# An antibody Fv against the sulfur carrier subunit of molybdopterin synthase

Our target was the sulfur carrier subunit of molybdopterin synthase from Pseudomonadota, a small protein that supplies sulfur for molybdenum cofactor synthesis. The site spanned charged helical surfaces, adjoining loops and a sheet bearing two phenylalanines.

Target sequence: MITLLYFARLREALGTGQEQLAQPASVNTLGALRAHLAQRGGAWAKEMAEGRNLRAAVNQTVATADTPVSDGDEVAFFPPVTGG

Starting Fv: VH: EVQLVESGGGLVQPGGSLRLSCAASGFTISDYLMNWVRQAPGKGLEWVGEISNEAVNGTTHYAESVKGRFTISRDDSKNSLYLQMNSLKTEDTAVYYCARDPYYDDDIDDEHQYEMPWGQGTTVTVSS VL: DIVMTQTPLSLSVTPGQPASISCKSSQSLPIYKEINDFNWVLQKPGQSPQRLIYEVSNRVSGVPDRFSGSGSGTDFTLKISRVEAEDVGVYYCMQMDKPITFGQGTKLEIK

This is the structural model for those sequences.
Amino acid sequence: MITLLYFARLREALGTGQEQLAQPASVNTLGALRAHLAQRGGAWAKEMAEGRNLRAAVNQTVATADTPVSDGDEVAFFPPVTGG
Amino acid sequence: EVQLVESGGGLVQPGGSLRLSCAASGFTISDYLMNWVRQAPGKGLEWVGEISNEAVNGTTHYAESVKGRFTISRDDSKNSLYLQMNSLKTEDTAVYYCARDPYYDDDIDDEHQYEMPWGQGTTVTVSS
Amino acid sequence: DIVMTQTPLSLSVTPGQPASISCKSSQSLPIYKEINDFNWVLQKPGQSPQRLIYEVSNRVSGVPDRFSGSGSGTDFTLKISRVEAEDVGVYYCMQMDKPITFGQGTKLEIK
């Protein structure tokens, strides 16, 4: 299982702050994971879309689309800081 | 407009059970993360638990003080949130509020989206 | 759980004077150093709580500009530049980065 965390405005847009995801066999990187989540449609398609300015971390280390994702990982998604 | 109305509070003996309801109007409850928060007499606010929106199958999380005794559920056909409270203790005595999480959608020009609507509360008294 | 600790727990203020409330968290906010999901909530006498400030410093629509929030890391502050009679109530800090937790509350009174 992968633990997914959603913070701040992203939590509010998606209506959840965390979930457990059984890792799909084709999902081995952060970029693939983000694309998989976008396939849910609705707010997920909008917020996870490739052009959306979204940050991520894998096991508390800031990640890029190529960062590997494995079973047992914690993946956090969060918007960039605004107005701060 | 957006309203949340709690009901089902009352006097119950320790060890008893009670089911609270929260009727939502002005929005579709299954689209939002929903919270239960309580306030003991003369005390501060304490989060009880949450239920995520339907897109993630309404996953629930609870405060440690109520875990295993309280269950949050949602009935989309009645646009209502529920708190089933079992094995009640005197320290569960409180006013119980439901609260909708704020939402964010930058495609909507709605100044109210940053509000966190609360109901007026329903009182639970656990006493012999 | 993130523990939120407010000081003072009680304030008595002459109308027109400033007030300041401090809140400290047991963990740094934002958790990933990119996010501040820190809020201030007011419960007026006989009323339900209402959110005043979100994301540290943003006022919810309809909140007077005499209210301002600031802070980073573990230290956050709510300021009221000129207290009015309608500002009485209990102020809570609230974090939403993890399951919601509240400070103990600060009761604001007019003397």
């Amino acid at each position: 299982m992968i633990t997914l965390l959603y913070f701040a405005r992203l939590r509010e847009a998606l209506g959840t702050g965390q979930e457990q995801l059984a890792q799909p066999a084709s999902v081995n990187t952060l970029g693939a994971l983000r694309a998989h989540l976008a396939q849910r449609g609705g707010a997920w398609a909008k917020e996870m879309a490739e052009g959306r300015n979204l940050r991520a971390a894998v096991n508390q280390t800031v990640a890029t689309a190529d960062t590997p994702v494995s079973d047992g990982d914690e993946v956090a998604f969060f918007p960039p800081v605004t107005g701060g | 407009e957006v309203q949340l109305v709690e009901s089902g509070g009352g006097l119950v003996q320790p060890g008893g059970s009670l089911r609270l309801s929260c009727a939502a109007s002005g929005f579709t409850i299954s689209d939002y993360l929903m919270n239960w928060v309580r306030q003991a007499p003369g005390k501060g606010l304490e989060w009880v638990g949450e239920i995520s929106n339907e897109a993630v199958n309404g996953t629930t999380h609870y405060a440690e003080s109520v875990k295993g005794r309280f269950t949050i559920s949602r009935d989309d056909s009645k646009n209502s949130l529920y708190l089933q409270m079992n094995s009640l203790k005197t320290e569960d005595t409180a006013v119980y509020y439901c609260a909708r999480d704020p939402y964010y959608d930058d495609d909507i020009d709605d100044e109210h989206q940053y509000e966190m609507p609360w109901g007026q509360g329903t009182t639970v008294t656990v006493s012999s | 759980d993130i523990v939120m600790t407010q000081t003072p727990l009680s304030l008595s203020v002459t109308p027109g004077q400033p007030a300041s409330i401090s809140c400290k968290s047991s963990q740094s906010l934002p958790i990933y150093k990119e996010i501040n999901d820190f809020n201030w909530v007011l419960q007026k006498p006989g009323q339900s709580p209402q959110r005043l400030i979100y994301e540290v410093s943003n006022r919810v629509s309809g909140v007077p500009d005499r209210f301002s929030g600031s802070g980073s890391g573990t230290d956050f502050t709510l300021k009221i530049s000129r207290v009015e009679a309608e500002d009485v109530g209990v102020y809570y800090c609230m974090q939403m980065d993890k399951p919601i937790t509240f400070g103990q509350g600060t009761k604001l009174e007019i003397k």

All structures and outcomes were computed rather than measured, with binding judged by how a model scored the interface. Antibody residues carry the label HC (heavy chain) or LC (light chain), and unlabelled residues belong to the target. Numbering is sequential along each chain.

## HC N53→D

We begin in CDR-H2, where HC N53 hydrogen-bonded to the backbones of L14 and G15 and rested against G15. With aspartate there, predicted binding was weaker than for the start. No reliable pose emerged, but aspartate lacks the amide that can donate a hydrogen bond to a backbone carbonyl, which may explain the loss.

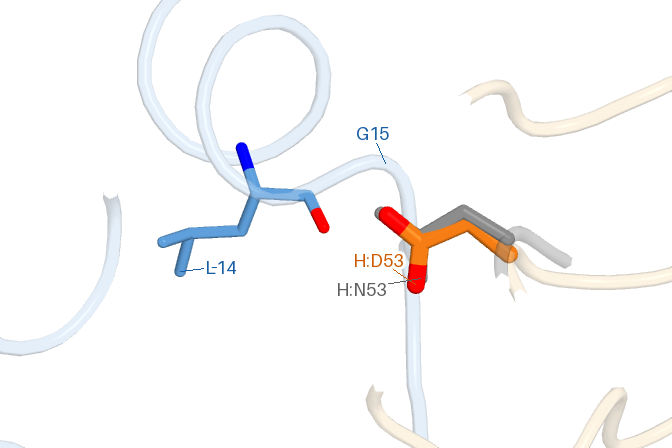
HC N53→D beside L14 and G15, with the old side chain gray, the new one orange and target residues blue. Here and below, any dashes link polar atoms that lie close in one sampled model; some don't hold up in repeat predictions, and the text doesn't count them.

## HC Y103→V and HC D106→E

In CDR-H3, HC Y103 grazed E12, while HC D106 formed salt bridges with K46 and R52. Replacing both gave a variant that was inferior by the score. It could not be placed with confidence, and neither replacement could be singled out as the cause.

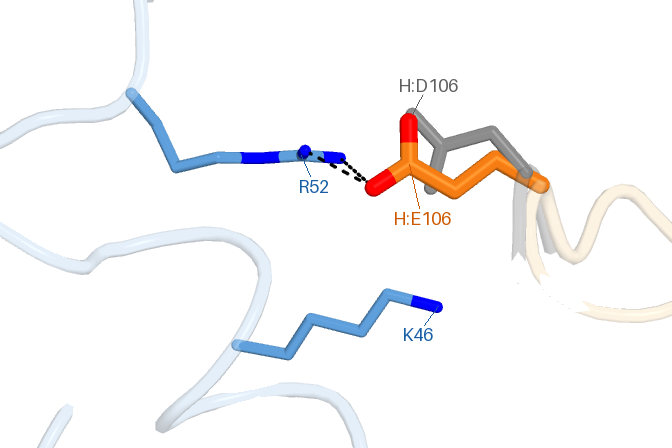
HC D106→E with target residues K46 and R52.

## HC A55→I and HC Y104→L

This pair enlarged HC A55, which lay against W44, and removed the ring of HC Y104, which lay against R9 and E12. Predicted affinity was lower. The pose was uncertain, so crowding near W44 and lost aromatic packing remained only possibilities.

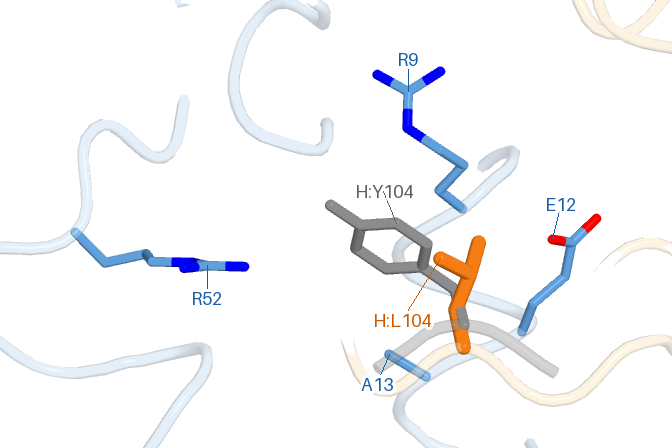
HC Y104→L among R9, E12, A13 and R52.

## HC N53→R

Back at HC N53, arginine took the place of the amide that met the backbone of L14 and G15. Binding was predicted to be weaker, and the start remained the current lead. There was no dependable pose to inspect. Since both charges had fared poorly here, a compact, neutral amide probably suited this backbone better.

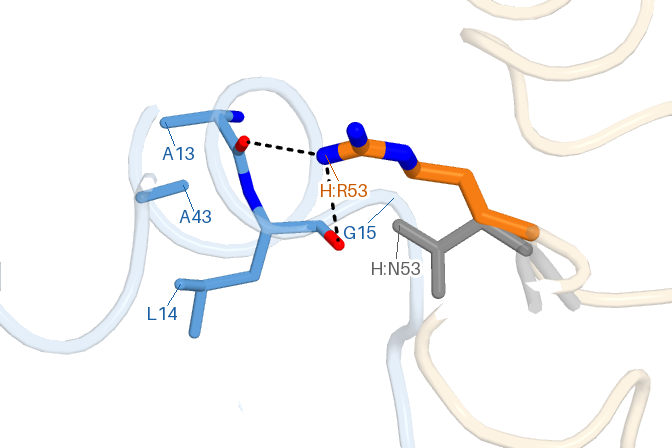
HC N53→R near A13, L14, G15 and A43.

## LC L29→S

Now to CDR-L1, where LC L29, with no consistent target contact, became serine. Predicted binding was far stronger, and this variant became the current lead.

The serine itself only brushed Q60, but contacts shifted elsewhere. LC I31 gained packing against F78, as did HC Y104 against A13. Meanwhile LC E34 left F78, LC I35 left A8, and LC E55 came near the like charge of E12. The small polar residue may have let the loop settle differently on the sheet, so the benefit was probably indirect.

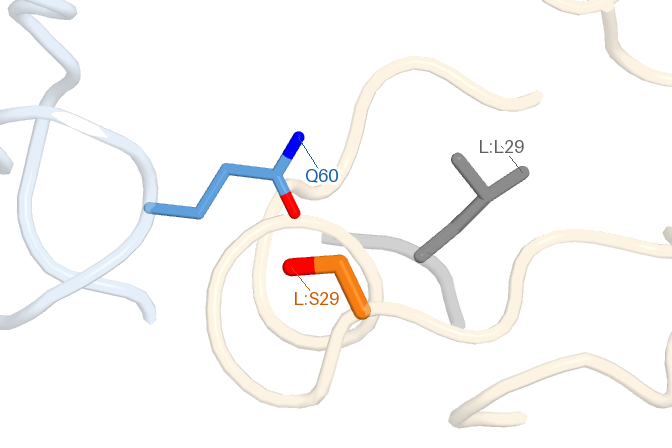
LC L29→S near Q60, with the old binder laid onto the new pose.

## HC Y104→L

In the current lead, HC Y104 touched R9, E12 and A13 and shared a backbone hydrogen bond with E12. Leucine, now tried alone, was inferior by the score. It kept the hydrogen bond and the packing against R9 and E12 but lost A13, suggesting that the broad ring covered this helix better.

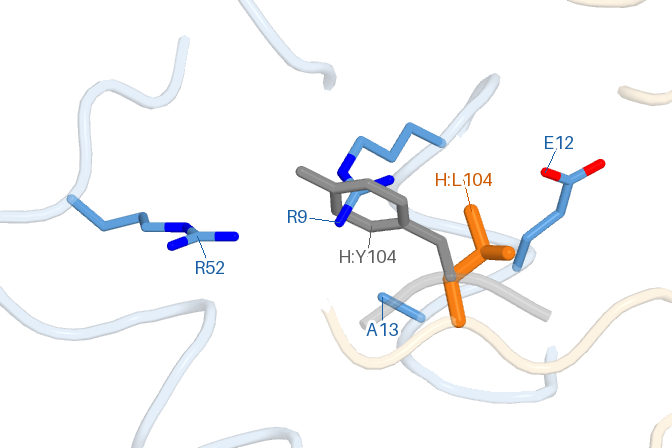
HC Y104→L with R9, E12, A13 and R52 of the target.

## LC I35→W

LC I35 sat against F7 and F78, and this variant put tryptophan there. Predicted affinity came out lower. The indole lay against A8, P79, P80 and V81 instead. LC K98 also lost its salt bridge to E74, and HC D106 approached the like-charged E47. The larger ring apparently did not fit where isoleucine had, and its new contacts did not compensate.

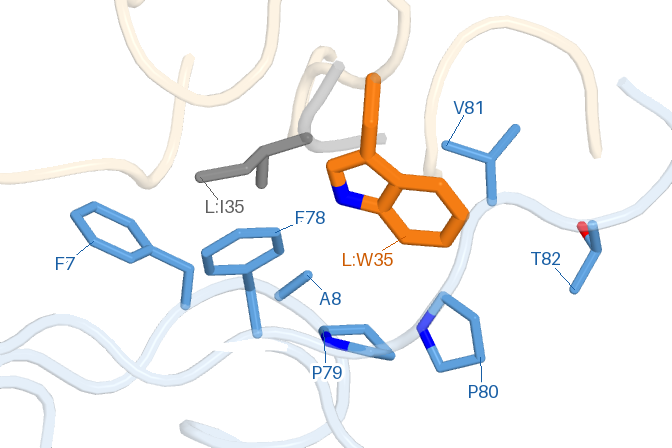
LC I35→W with F7, A8 and the stretch from F78 to T82.

## HC Y103→K

HC Y103 made only glancing contact with E12, and lysine offered that acid an opposite charge. The result was weaker predicted binding. Lysine skimmed E12 and A13 without forming a salt bridge, and these contacts did not explain the decline.

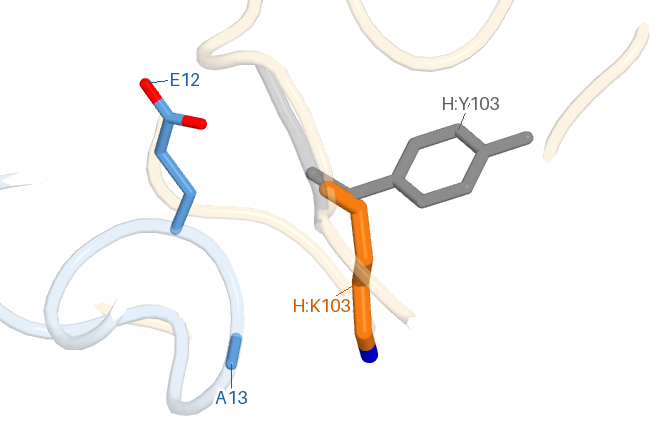
HC Y103→K beside E12 and A13.

## HC Y104→P and LC S29→Y

Here proline replaced the tyrosine covering R9, E12 and A13, and tyrosine replaced the serine at the edge of Q60. By the score, the variant was far inferior.

HC P104 retained E12 and A13 but lost R9 and the backbone hydrogen bond, while LC Y29 hardly reached Q60. LC E55 lost its salt bridge to R9, and HC D106 traded K46 for R9. Proline has no backbone NH and may have distorted CDR-H3, though renewed bulk at LC position 29 could also have contributed.

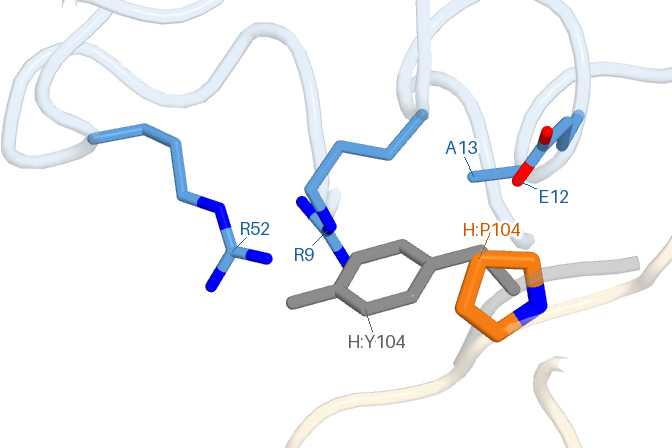
HC Y104→P among R9, E12, A13 and R52.

## HC Y32→A

In CDR-H1, HC Y32 just reached G15. Trimming it to alanine lowered predicted affinity. Alanine made no lasting target contact. So little contact was lost that the ring may have mattered more for supporting the antibody's own loops.

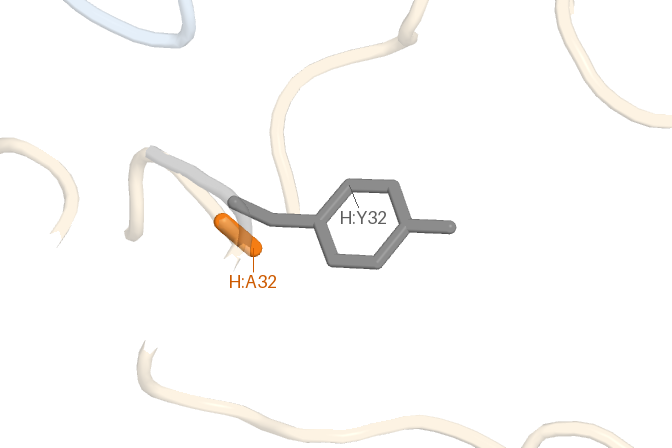
HC Y32→A, with no target residue close enough to be drawn.

## HC A55→V and LC D97→F

In the current lead, HC A55 touched W44 only lightly, and LC D97 in CDR-L3 lay against F7. With valine and phenylalanine in their places, predicted binding was stronger, and both were carried forward.

HC V55 now packed against W44, and LC F97 against F7. Each put more nonpolar surface beside an aromatic ring, a plausible source of the gain, but their contributions could not be separated.

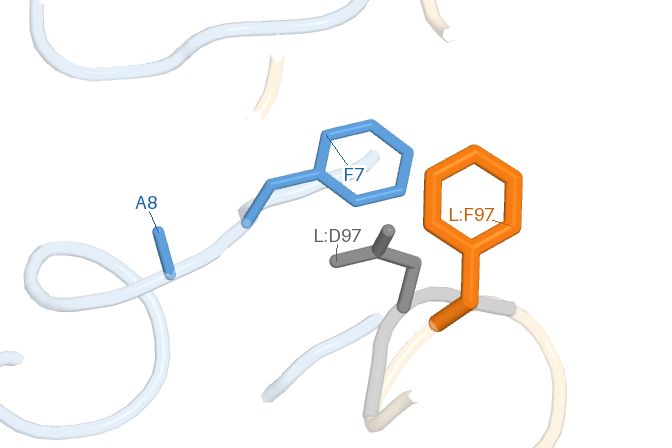
LC D97→F next to F7 and A8.

## HC D106→E and LC N36→A

HC D106 bridged K46 and R52, while LC N36 grazed A8 and V81. Lengthening the acid and trimming the amide left predicted affinity about the same, so the current lead stood.

HC E106 kept the salt bridge to R52 but merely rested against K46, and LC A36 brushed only A8. HC L33 lost contact with R11, and HC Y104 with A13. Either these losses were tolerable or the replacements offset each other.

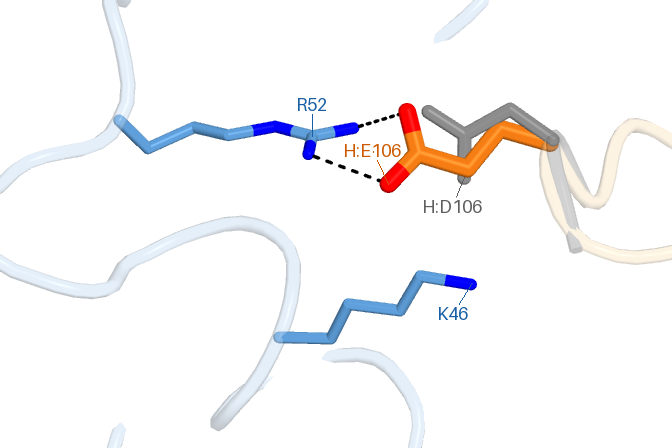
HC D106→E alongside K46 and R52.

## HC D106→W and LC I31→L

This variant put tryptophan in place of the acid pairing with K46 and R52, and leucine in place of the isoleucine touching A57, Q60, V62 and F78. It proved inferior by the score.

HC W106 lay against both basic residues and hydrogen-bonded to E47, but the salt bridges were gone. LC L31 kept only A57 and F78, and LC Y32 lost Q60 and its hydrogen bond to E74. HC Y114 gained contact with R9, and LC D37 a hydrogen bond to the A8 backbone. Lost charge pairing, poorer fit on the sheet, or both probably outweighed those gains.

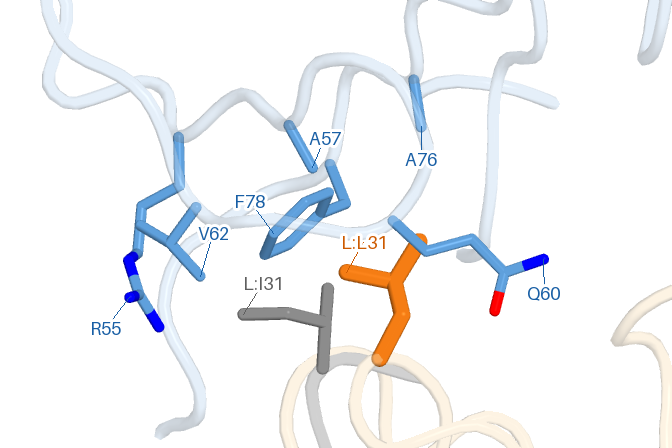
LC I31→L with R55, A57, Q60, V62, A76 and F78.

## HC Y114→R

HC Y114 in CDR-H3 had no persistent target contact in the current lead. With arginine there, predicted affinity was higher, and the replacement was kept.

HC R114 formed a salt bridge with E12, while LC E55 gained packing against A8 and a hydrogen bond to the R9 backbone. The long, positive side chain likely helped by reaching an acid that tyrosine had left unengaged.

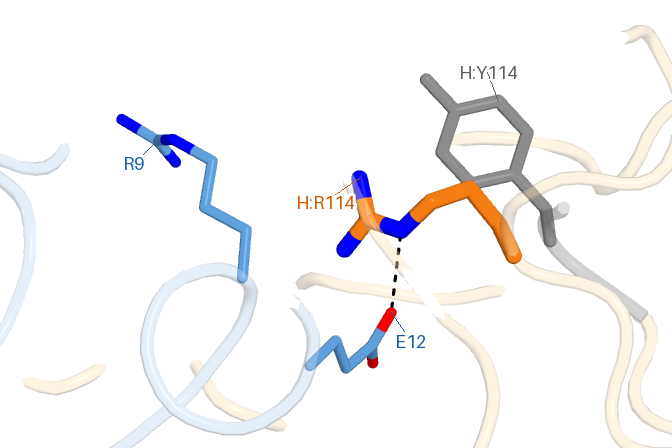
HC Y114→R beside R9 and E12.

## LC I100→L

In CDR-L3, LC I100 rested against R11 and was exchanged for its isomer. Predicted binding was essentially unchanged, and the current lead kept isoleucine. Leucine only grazed R11, suggesting that close packing here was not critical.

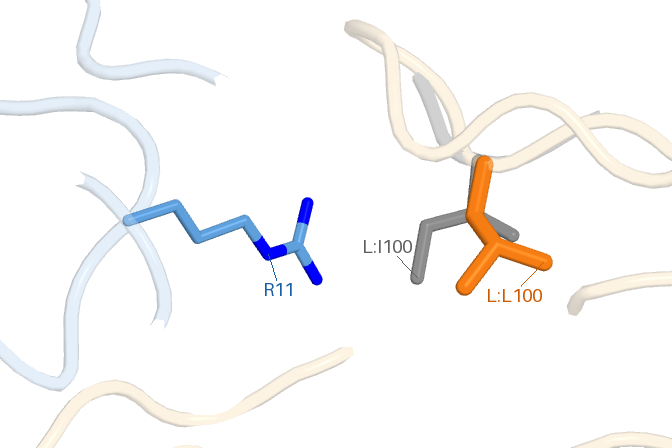
LC I100→L next to R11.

## HC L33→V and LC I35→N

HC L33 touched R11, G15 and T16, and LC I35 touched F7 and F78. Shortening the first and making the second polar gave weaker predicted binding.

HC V33 no longer reached R11, LC N35 lost F78, and LC I100 also slipped off R11, although HC N53 gained a hydrogen bond to the G15 backbone. Reduced nonpolar packing was the likely cost, from either replacement or both.

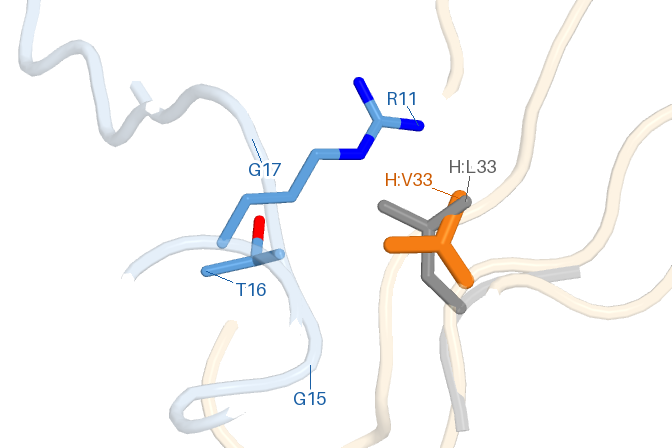
HC L33→V with R11, G15, T16 and G17.

## LC L29→S, HC A55→V, LC D97→F and HC Y114→R together

The best design overall carried these four replacements. Its predicted binding was far stronger than that of the start, and its interface was modelled with confidence.

Final Fv: VH: EVQLVESGGGLVQPGGSLRLSCAASGFTISDYLMNWVRQAPGKGLEWVGEISNEVVNGTTHYAESVKGRFTISRDDSKNSLYLQMNSLKTEDTAVYYCARDPYYDDDIDDEHQREMPWGQGTTVTVSS VL: DIVMTQTPLSLSVTPGQPASISCKSSQSSPIYKEINDFNWVLQKPGQSPQRLIYEVSNRVSGVPDRFSGSGSGTDFTLKISRVEAEDVGVYYCMQMFKPITFGQGTKLEIK

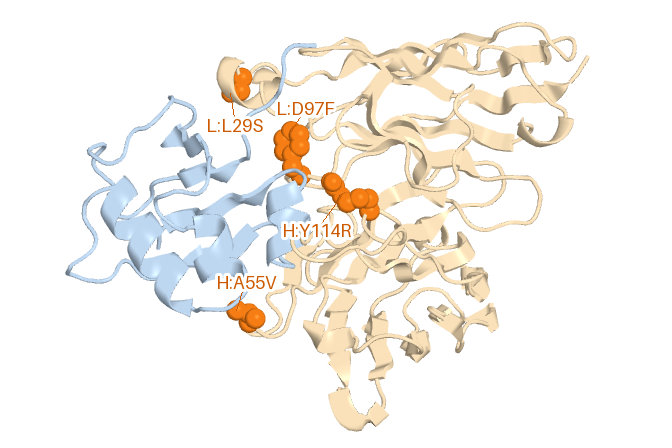
The whole final complex, with the target pale blue, the binder pale orange and side chains that differ from the start as orange spheres.

## What the target wanted from a binder

Around the helix bearing R9, R11 and E12, the predictions favored complementary charges and an aromatic cover. HC E50 and HC D101 paired with R11, LC E55 with R9, and HC R114 and LC R51 with E12, while HC Y104 lay along the helix. Nearby, the neutral amide of HC N53 met the target's backbone. The acids HC D105 to HC D107 engaged K46, with HC D106 also reaching R52.

At the aromatic patches, the favored design offered nonpolar side chains of fitting size: LC I31 and LC I35 against F78, LC I35 and LC F97 against F7, and HC V55 and HC V56 against W44. The largest predicted gain came from a small serine at LC position 29, which hydrogen-bonded to Q60 in the final model.

The predictions argued against charged residues at HC N53, tryptophan at LC I35, and giving up the tyrosines at HC positions 32, 103 and 104, even where they scarcely met the target. With less certainty, because these replacements came in pairs, they also disfavored removing the acid at HC D106, swapping LC I31 for leucine, shortening HC L33 and making LC I35 polar.